Researcher: The target is a putative sensory transduction regulator from Deinococcus hopiensis: MPSPNLPSVSKRSEQTVSNRPARSMASWTTLPFFLVTLSSASAGGAGGPAVTAPPTQVLAATPATVAKVFGTAGYRVTVSPASGNEDLSFTLVAGKYELGMWFSGCAGQGIDDACLRVTASIYDGPDAVKLTVEDVNRWNTHHYTHAYVLEDNTYVDSSFILRGGYTKAALLAWMQAYLDDLGDFEEEFFK

The starting minibinder has 90 residues: MELKASAASEDGKGVQIWQDEVDGEKFYFIAKWEPGESADDAPAIYVVPEELKKFFPGKTIEDLLEMDDEKLLEVASEIYDLIEEESKAN

Modelled complex:
Amino acid sequence: MPSPNLPSVSKRSEQTVSNRPARSMASWTTLPFFLVTLSSASAGGAGGPAVTAPPTQVLAATPATVAKVFGTAGYRVTVSPASGNEDLSFTLVAGKYELGMWFSGCAGQGIDDACLRVTASIYDGPDAVKLTVEDVNRWNTHHYTHAYVLEDNTYVDSSFILRGGYTKAALLAWMQAYLDDLGDFEEEFFK
Amino acid sequence: MELKASAASEDGKGVQIWQDEVDGEKFYFIAKWEPGESADDAPAIYVVPEELKKFFPGKTIEDLLEMDDEKLLEVASEIYDLIEEESKAN
Repeated sequence: MPSPNLPSVSKRSEQTVSNRPARSMASWTTLPFFLVTLSSASAGGAGGPAVTAPPTQVLAATPATVAKVFGTAGYRVTVSPASGNEDLSFTLVAGKYELGMWFSGCAGQGIDDACLRVTASIYDGPDAVKLTVEDVNRWNTHHYTHAYVLEDNTYVDSSFILRGGYTKAALLAWMQAYLDDLGDFEEEFFK
Repeated sequence: MELKASAASEDGKGVQIWQDEVDGEKFYFIAKWEPGESADDAPAIYVVPEELKKFFPGKTIEDLLEMDDEKLLEVASEIYDLIEEESKAN
């Protein structure tokens, strides 16, 4: 029985989750946080390829420079342009993690517009270990990332200030520290 | 960010190559959309030069800018899909 080869609407640009935190944060793609493996020591991206910009050169505070820094360091960067009520966002693949990233305090919604801050976020899906408010409070008292529970999902977020300019070394160190914390979070709660 | 190339098929799928520049260094994104989707909403994937060499030895993203629309649509779409699949496989 041959399948009909019908033309169908494919909504590649449509986000897969409707409960994104759009009200106070930039729009971004929500992806499941899987505890699939076990090589938790691999905070992805660690030891990535050499970057071309000098580590201490001050870069413009824009999504474009952030994309270039991460892209040349070996992270997979996908840019979702601003559309309707959704702000510019990135998806960043760092080893086994797929992160949502958004920018805030921006002069506009273009990739070259200056922004105050970039935020990285990941969450565990509804079938993962349920954390209590006490669990997340304990994490938050001992770490520089922040965990929270929203609509039965647990999120782990971190932000980096871009305004005033930033160095490649600082941005990459921030991402490595965030990924290290994700590994520690998994070790503590998802064994 | 500057649009450098664009191609679409009769059924409405398309690709675009975008360029930006930081400190004199150019870098590129490929955006792709399916029939019925808007180019304005299309996600754009950063092109890692090492991955391009892996899939298309001897070629650069700049080579795509000289292709006619039919070839650009085929090649850029394939590059986009390969990069996306590599990311999901890891």

Where do they meet?

Modeller: The site spans a target helix carrying Ala64, Ala67, Lys68 and Gly71, a strand from Arg76 to Val79, and nearby loops. The binder's fourth strand pairs with that strand, while its third faces the helix. All structures and binding outcomes here are computed rather than measured.

Researcher: Does mutating the binder's Asp20 to Glu, Phe27 to Asp, Phe29 to Leu and Ser87 to Glu improve binding?

Modeller: No, predicted binding falls sharply, with no reliable pose. In the reference, our best design so far, Phe27 rests on target Ala64 and Lys68, and Phe29 on Ala67, Val79 and Ile111. Losing both rings probably hurts, though no mutation is isolated.

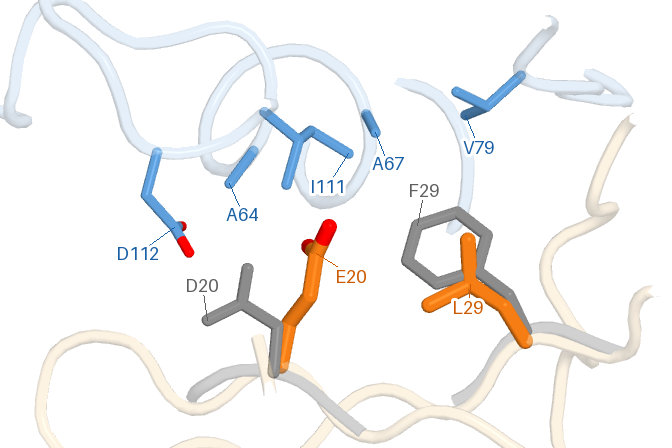
Phe29 to Leu and Asp20 to Glu near target Ala67, Val79, Ile111 and Asp112, with old side chains gray, new ones orange and target residues blue. These views use one predicted model apiece and draw its polar contacts as dashes; the description keeps to bonds found in a majority of the models.

Researcher: How does affinity compare with Lys32 to Glu and Tyr46 to Ala?

Modeller: Predicted affinity is lower. Position 32 makes no steady contact either way. Tyr46, on the fourth strand, covers target Ala67, Lys68, Gly71 and Val77; alanine keeps only the Val77 packing and backbone hydrogen bond. Both neighbouring phenylalanines also lose some helix contact, suggesting the ring supports the whole patch.

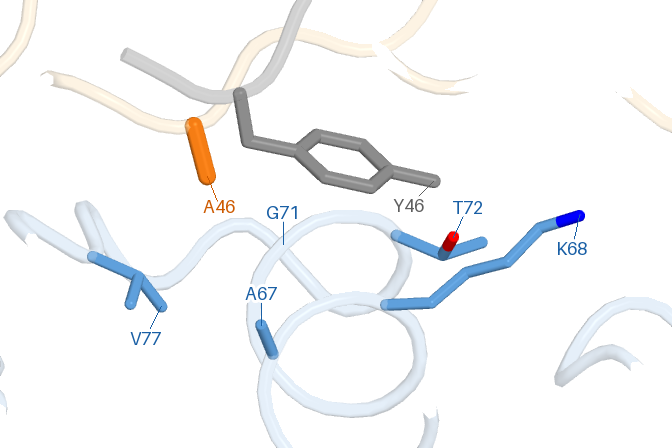
Tyr46 to Ala beside target Ala67, Lys68, Gly71 and Val77.

Researcher: What is the expected effect of Ile45 to Val?

Modeller: It is expected to diminish binding greatly, leaving no dependable pose. Ile45, on the pairing strand, lies against target Arg76. That contact hardly explains so large a loss from one methyl group.

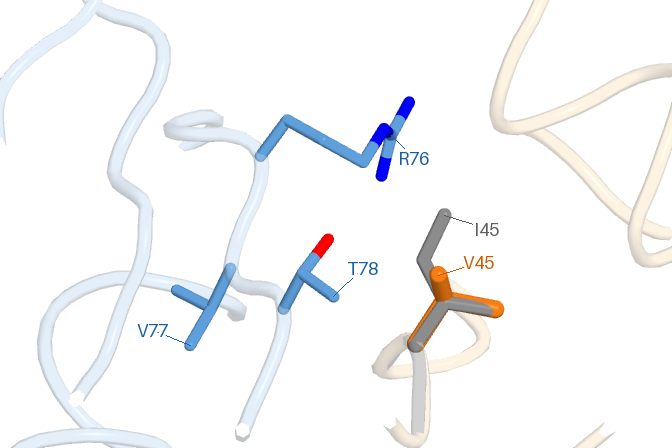
Ile45 to Val near target Arg76, Val77 and Thr78.

Researcher: Does Asp41 to Lys improve binding?

Modeller: Yes, predicted binding improves, making this the reference. The loop residue trades a hydrogen bond to target Ser83 for packing against it, and the pose shifts. Lysine's longer chain may fit better, or its charge may suit this acidic binder.

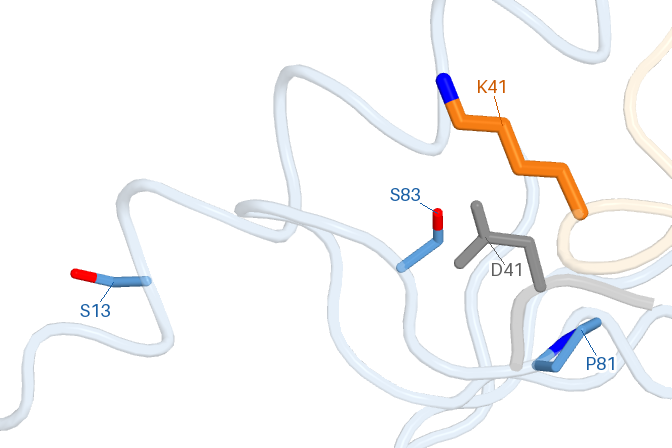
Asp41 to Lys near target Pro81 and Ser83.

Researcher: How does a variant with Ser6 to Glu and Glu51 to Asp compare?

Modeller: Modelled affinity is higher, so both carry forward. Position 6 has no steady target contact. In the first helix, Asp51 keeps the salt bridge to target Arg76 with a shorter side chain, and Ile45 gains packing on target Thr78. The binder may seat better, but neither mutation can be credited alone.

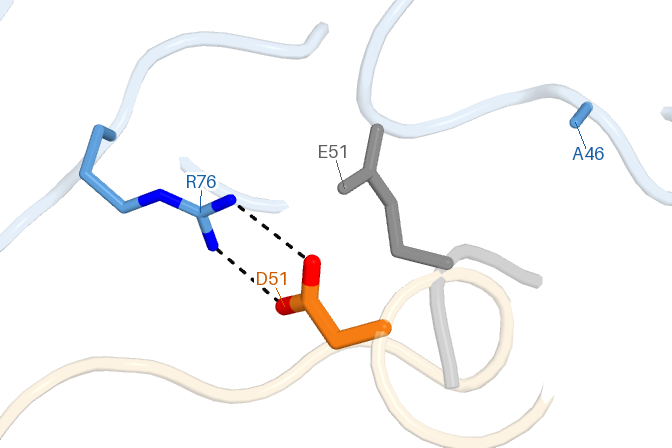
Glu51 to Asp near target Arg76.

Researcher: What should Phe29 to Asn with Ala42 to Met do?

Modeller: They should weaken predicted binding severely, and no convincing pose emerges. Polar asparagine seems a poor match for the hydrophobic patch of target Ala67, Val79 and Ile111. Methionine could also crowd the loop where Ala42 grazes target Val79 and Pro81.

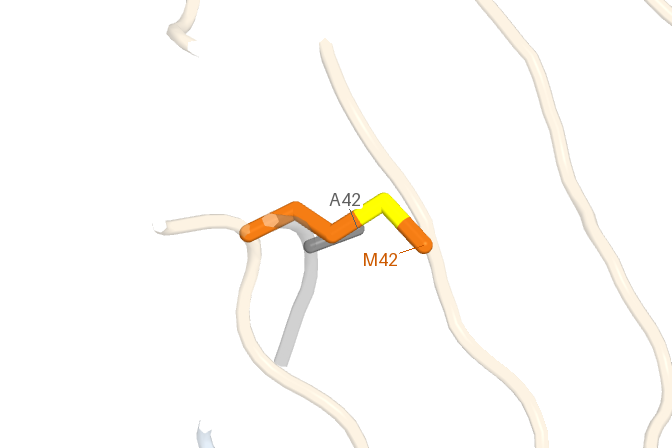
Ala42 to Met, with no target residue close enough to draw.

Researcher: Is binding improved by Asp40 to Tyr, Lys41 to Ser, Tyr46 to Trp and Ser87 to Gln?

Modeller: No, computed binding is far worse, without a trustworthy pose. Tryptophan may be too bulky against the target helix. However, the mutations also alter the loop facing target Ser83 and replace Ser87, which hydrogen-bonds to target Arg76, so the cause is uncertain.

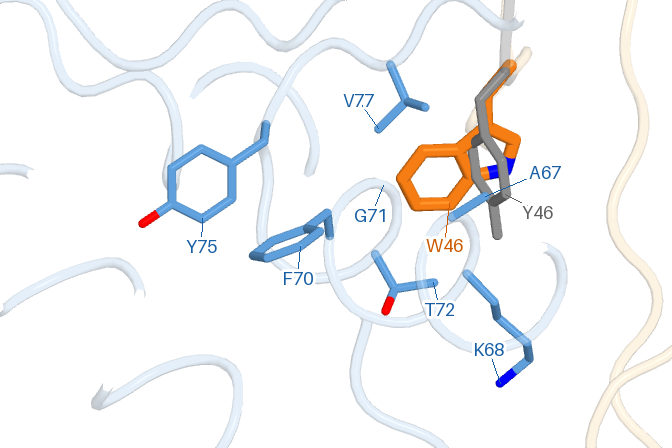
Tyr46 to Trp near target Ala67, Lys68, Gly71 and Val77.

Researcher: How does affinity compare with only Ser87 to Ala?

Modeller: Predicted affinity is roughly unchanged, and the reference stays. This third-helix position swaps its hydrogen bond with target Arg76 for packing, so the hydroxyl appears dispensable.

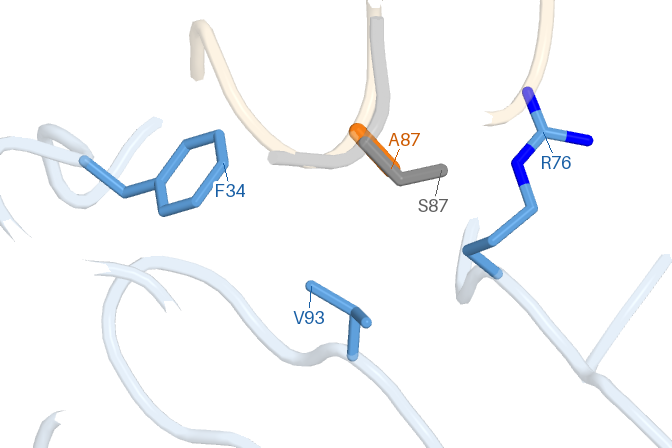
Ser87 to Ala near target Arg76 and Val93.

Researcher: What is expected of Ile45 to Val in the present reference?

Modeller: Essentially no effect is expected, and isoleucine stays. Both branched side chains pack on target Thr78. The same mutation was very costly when Ile45 lay against Arg76, so tolerance here seems to depend on the surrounding design.

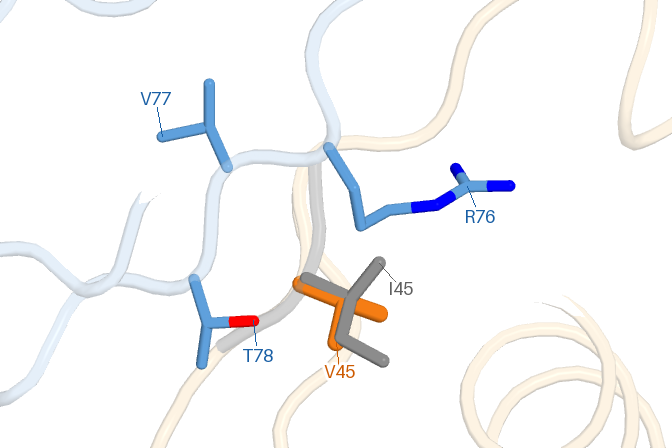
Ile45 to Val beside target Arg76, Val77 and Thr78.

Researcher: Do Lys41 to Thr, Glu86 to Gln, Lys88 to Glu and Ala89 to Leu improve binding?

Modeller: No, predicted binding declines. Thr41 only brushes target Pro81 and Ser83, while positions 88 and 89 make no steady contact. Neutral Gln86 gives up a salt bridge to target Arg76, and Asp51 and Ser87 lose their bonds to it too. Ile45 moves from Thr78 back to Arg76. A new backbone hydrogen bond from binder Glu84 to that arginine apparently cannot compensate.

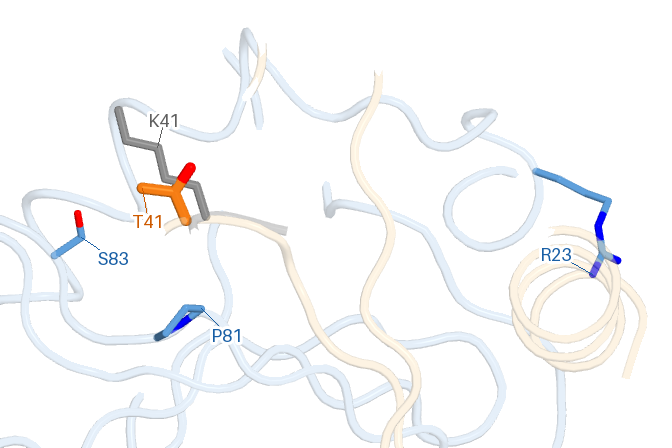
Lys41 to Thr near target Pro81 and Ser83.

Researcher: How does the Gln19 to Glu variant compare?

Modeller: Modelled affinity is comparable, so the reference holds. This second-strand position has no steady target contact before or after, which may be why the extra charge matters little.

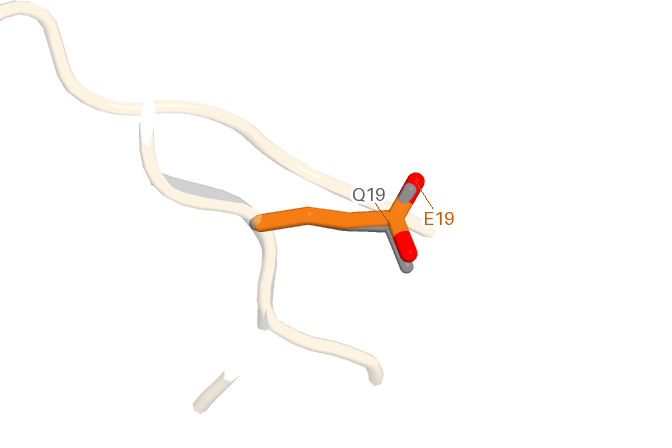
Gln19 to Glu, with no target residue near enough to show.

Researcher: What is the expected effect of Phe27 to Ser with Lys88 to Gln?

Modeller: They are expected to diminish binding. Position 88 still makes no steady contact, but Ser27 loses target Ala64 and scarcely reaches Lys68. Binder Glu25 and Tyr46 also lose some helix packing, while Val22 and Val48 gain some. The missing ring is the likelier cause.

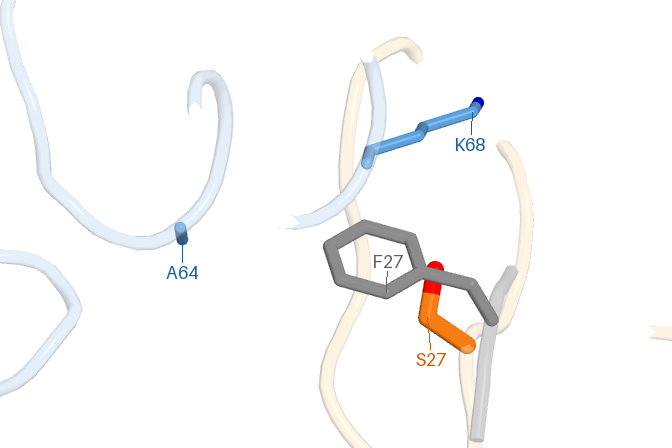
Phe27 to Ser near target Ala64 and Lys68.

Researcher: Does Tyr46 to Asp improve binding?

Modeller: No, predicted binding drops steeply, with no credible pose. A short, charged side chain replaces the ring covering target Ala67, Gly71 and Val77. Burying a carboxylate there is probably costly, even with Lys68 nearby.

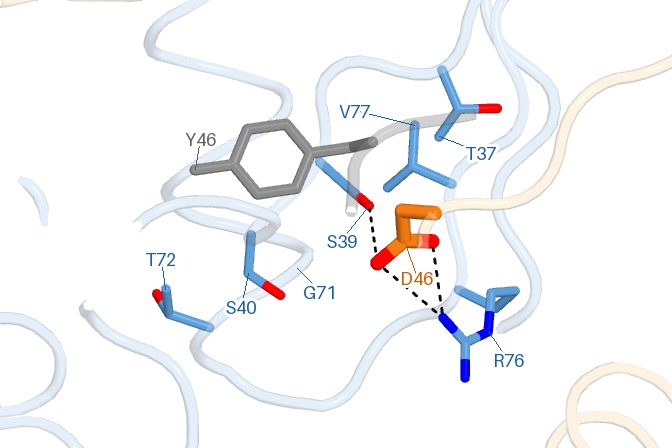
Tyr46 to Asp with target Gly71, Thr72, Arg76 and Val77.

Researcher: How does affinity compare with Phe27 to Gly, Pro43 to Met, Lys53 to His and Ser87 to Gly?

Modeller: Predicted affinity is far lower, and the pose is unresolved. Gly27 has no side chain to cover target Ala64 and Lys68, and glycines can destabilize both strand and helix. Pro43 only grazes target Thr78 and Val79 but may shape its loop, while Lys53 has no steady contact. Their effects cannot be separated.

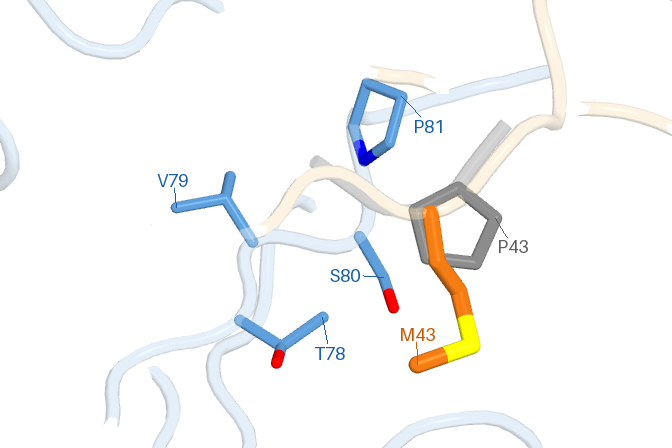
Pro43 to Met near target Thr78, Val79 and Pro81.

Researcher: What is expected from Val22 to Asp, Tyr46 to Phe, Ser87 to Ala and Asn90 to Gln?

Modeller: They are expected to enhance binding, and this variant becomes the reference. Val22, on the second strand, packed on target Thr65 and Lys68; Asp22 instead makes a salt bridge and a backbone hydrogen bond with Lys68. Phe46 keeps tyrosine's contacts, adding target Thr72 and a backbone hydrogen bond to Arg76. Ala87 packs on Arg76, and terminal Gln90 just skims target Gly95. Since Ala87 alone was neutral, positions 22 and 46 are plausible contributors, though neither is isolated.

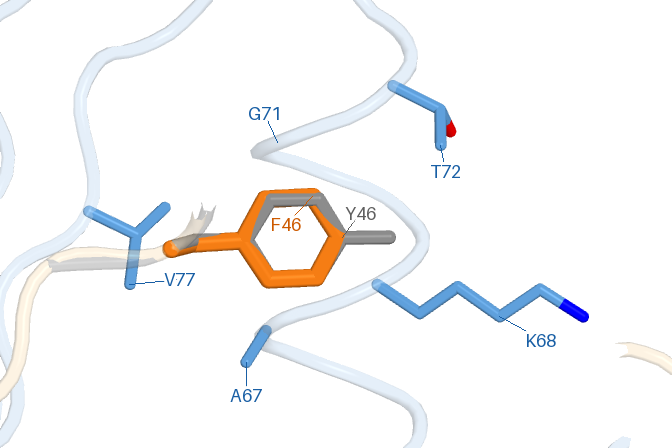
Tyr46 to Phe beside target Ala67, Lys68, Gly71, Thr72 and Val77.

Researcher: Does Glu21 to Thr improve binding?

Modeller: No, computed binding declines. Neither residue contacts the target steadily, but the pose shifts. Binder Glu25 loses its packing and salt bridge with target Lys68, and Asp22 loses its backbone hydrogen bond. Binder Asp20 gains a bridge to that lysine, seemingly an inadequate replacement.

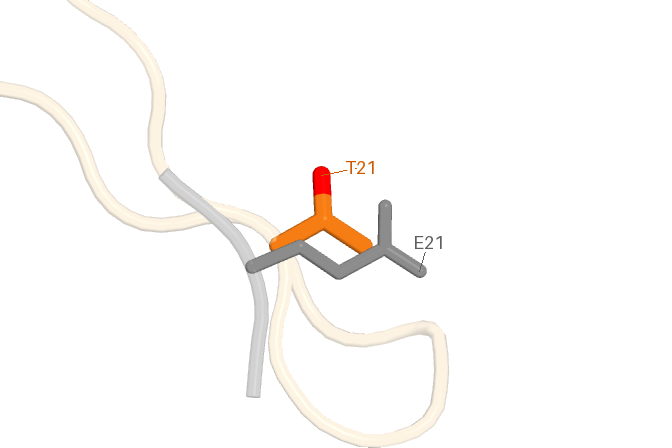
Glu21 to Thr, with no target residue within drawing range.

Researcher: How does affinity compare with Glu21 to Phe?

Modeller: Predicted affinity is lower. The ring finds no steady partner. Asp20 again bridges to target Lys68 and Phe27 gains Thr72, but Asp22's backbone bond and Glu25's packing disappear, as does binder Met1's bond to target Asp112. Both replacements suggest that Glu21 indirectly helps position its acidic neighbours.

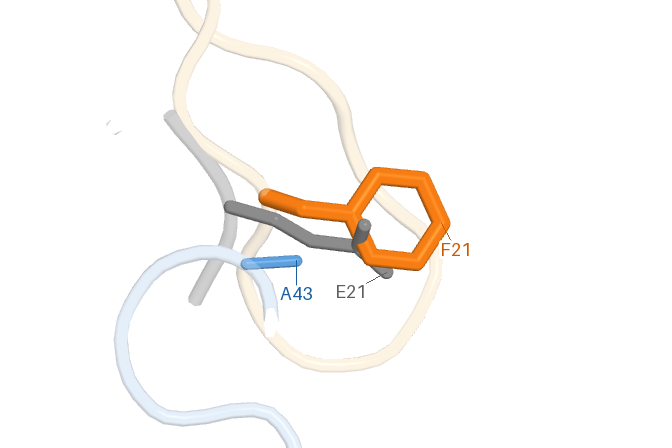
Glu21 to Phe with target Ala43.

Researcher: Which design is best overall?

Modeller: The one combining Ser6 to Glu, Val22 to Asp, Asp41 to Lys, Tyr46 to Phe, Glu51 to Asp, Ser87 to Ala and Asn90 to Gln. It has a confidently modelled interface and is predicted to bind far better than the start: MELKAEAASEDGKGVQIWQDEDDGEKFYFIAKWEPGESADKAPAIFVVPEDLKKFFPGKTIEDLLEMDDEKLLEVASEIYDLIEEEAKAQ

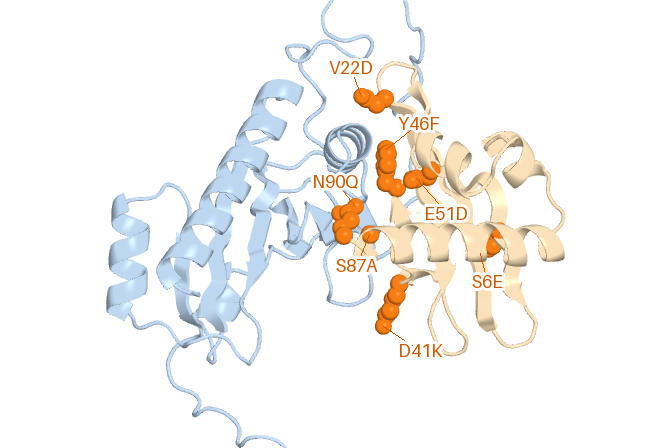
The final complex, with the target pale blue, the binder pale orange and side chains differing from the start as orange spheres.

Researcher: What does this target want from a binder?

Modeller: The predictions favor aromatic rings at binder positions 27, 29 and 46, covering the target helix and adjoining Val77, Val79 and Ile111. Binder residues 44 and 46 pair their backbones with the target strand, with isoleucine the safer choice between them. Around this core, the predictions favor acids at 22 and 25 for target Lys68, supported by Glu21, and at 51 and 86 for target Arg76. Lysine suits position 41, and serine or alanine suits 87. Avoid small or polar replacements for the rings, especially aspartate at 46, and be wary of tryptophan there, although it appears only alongside other mutations.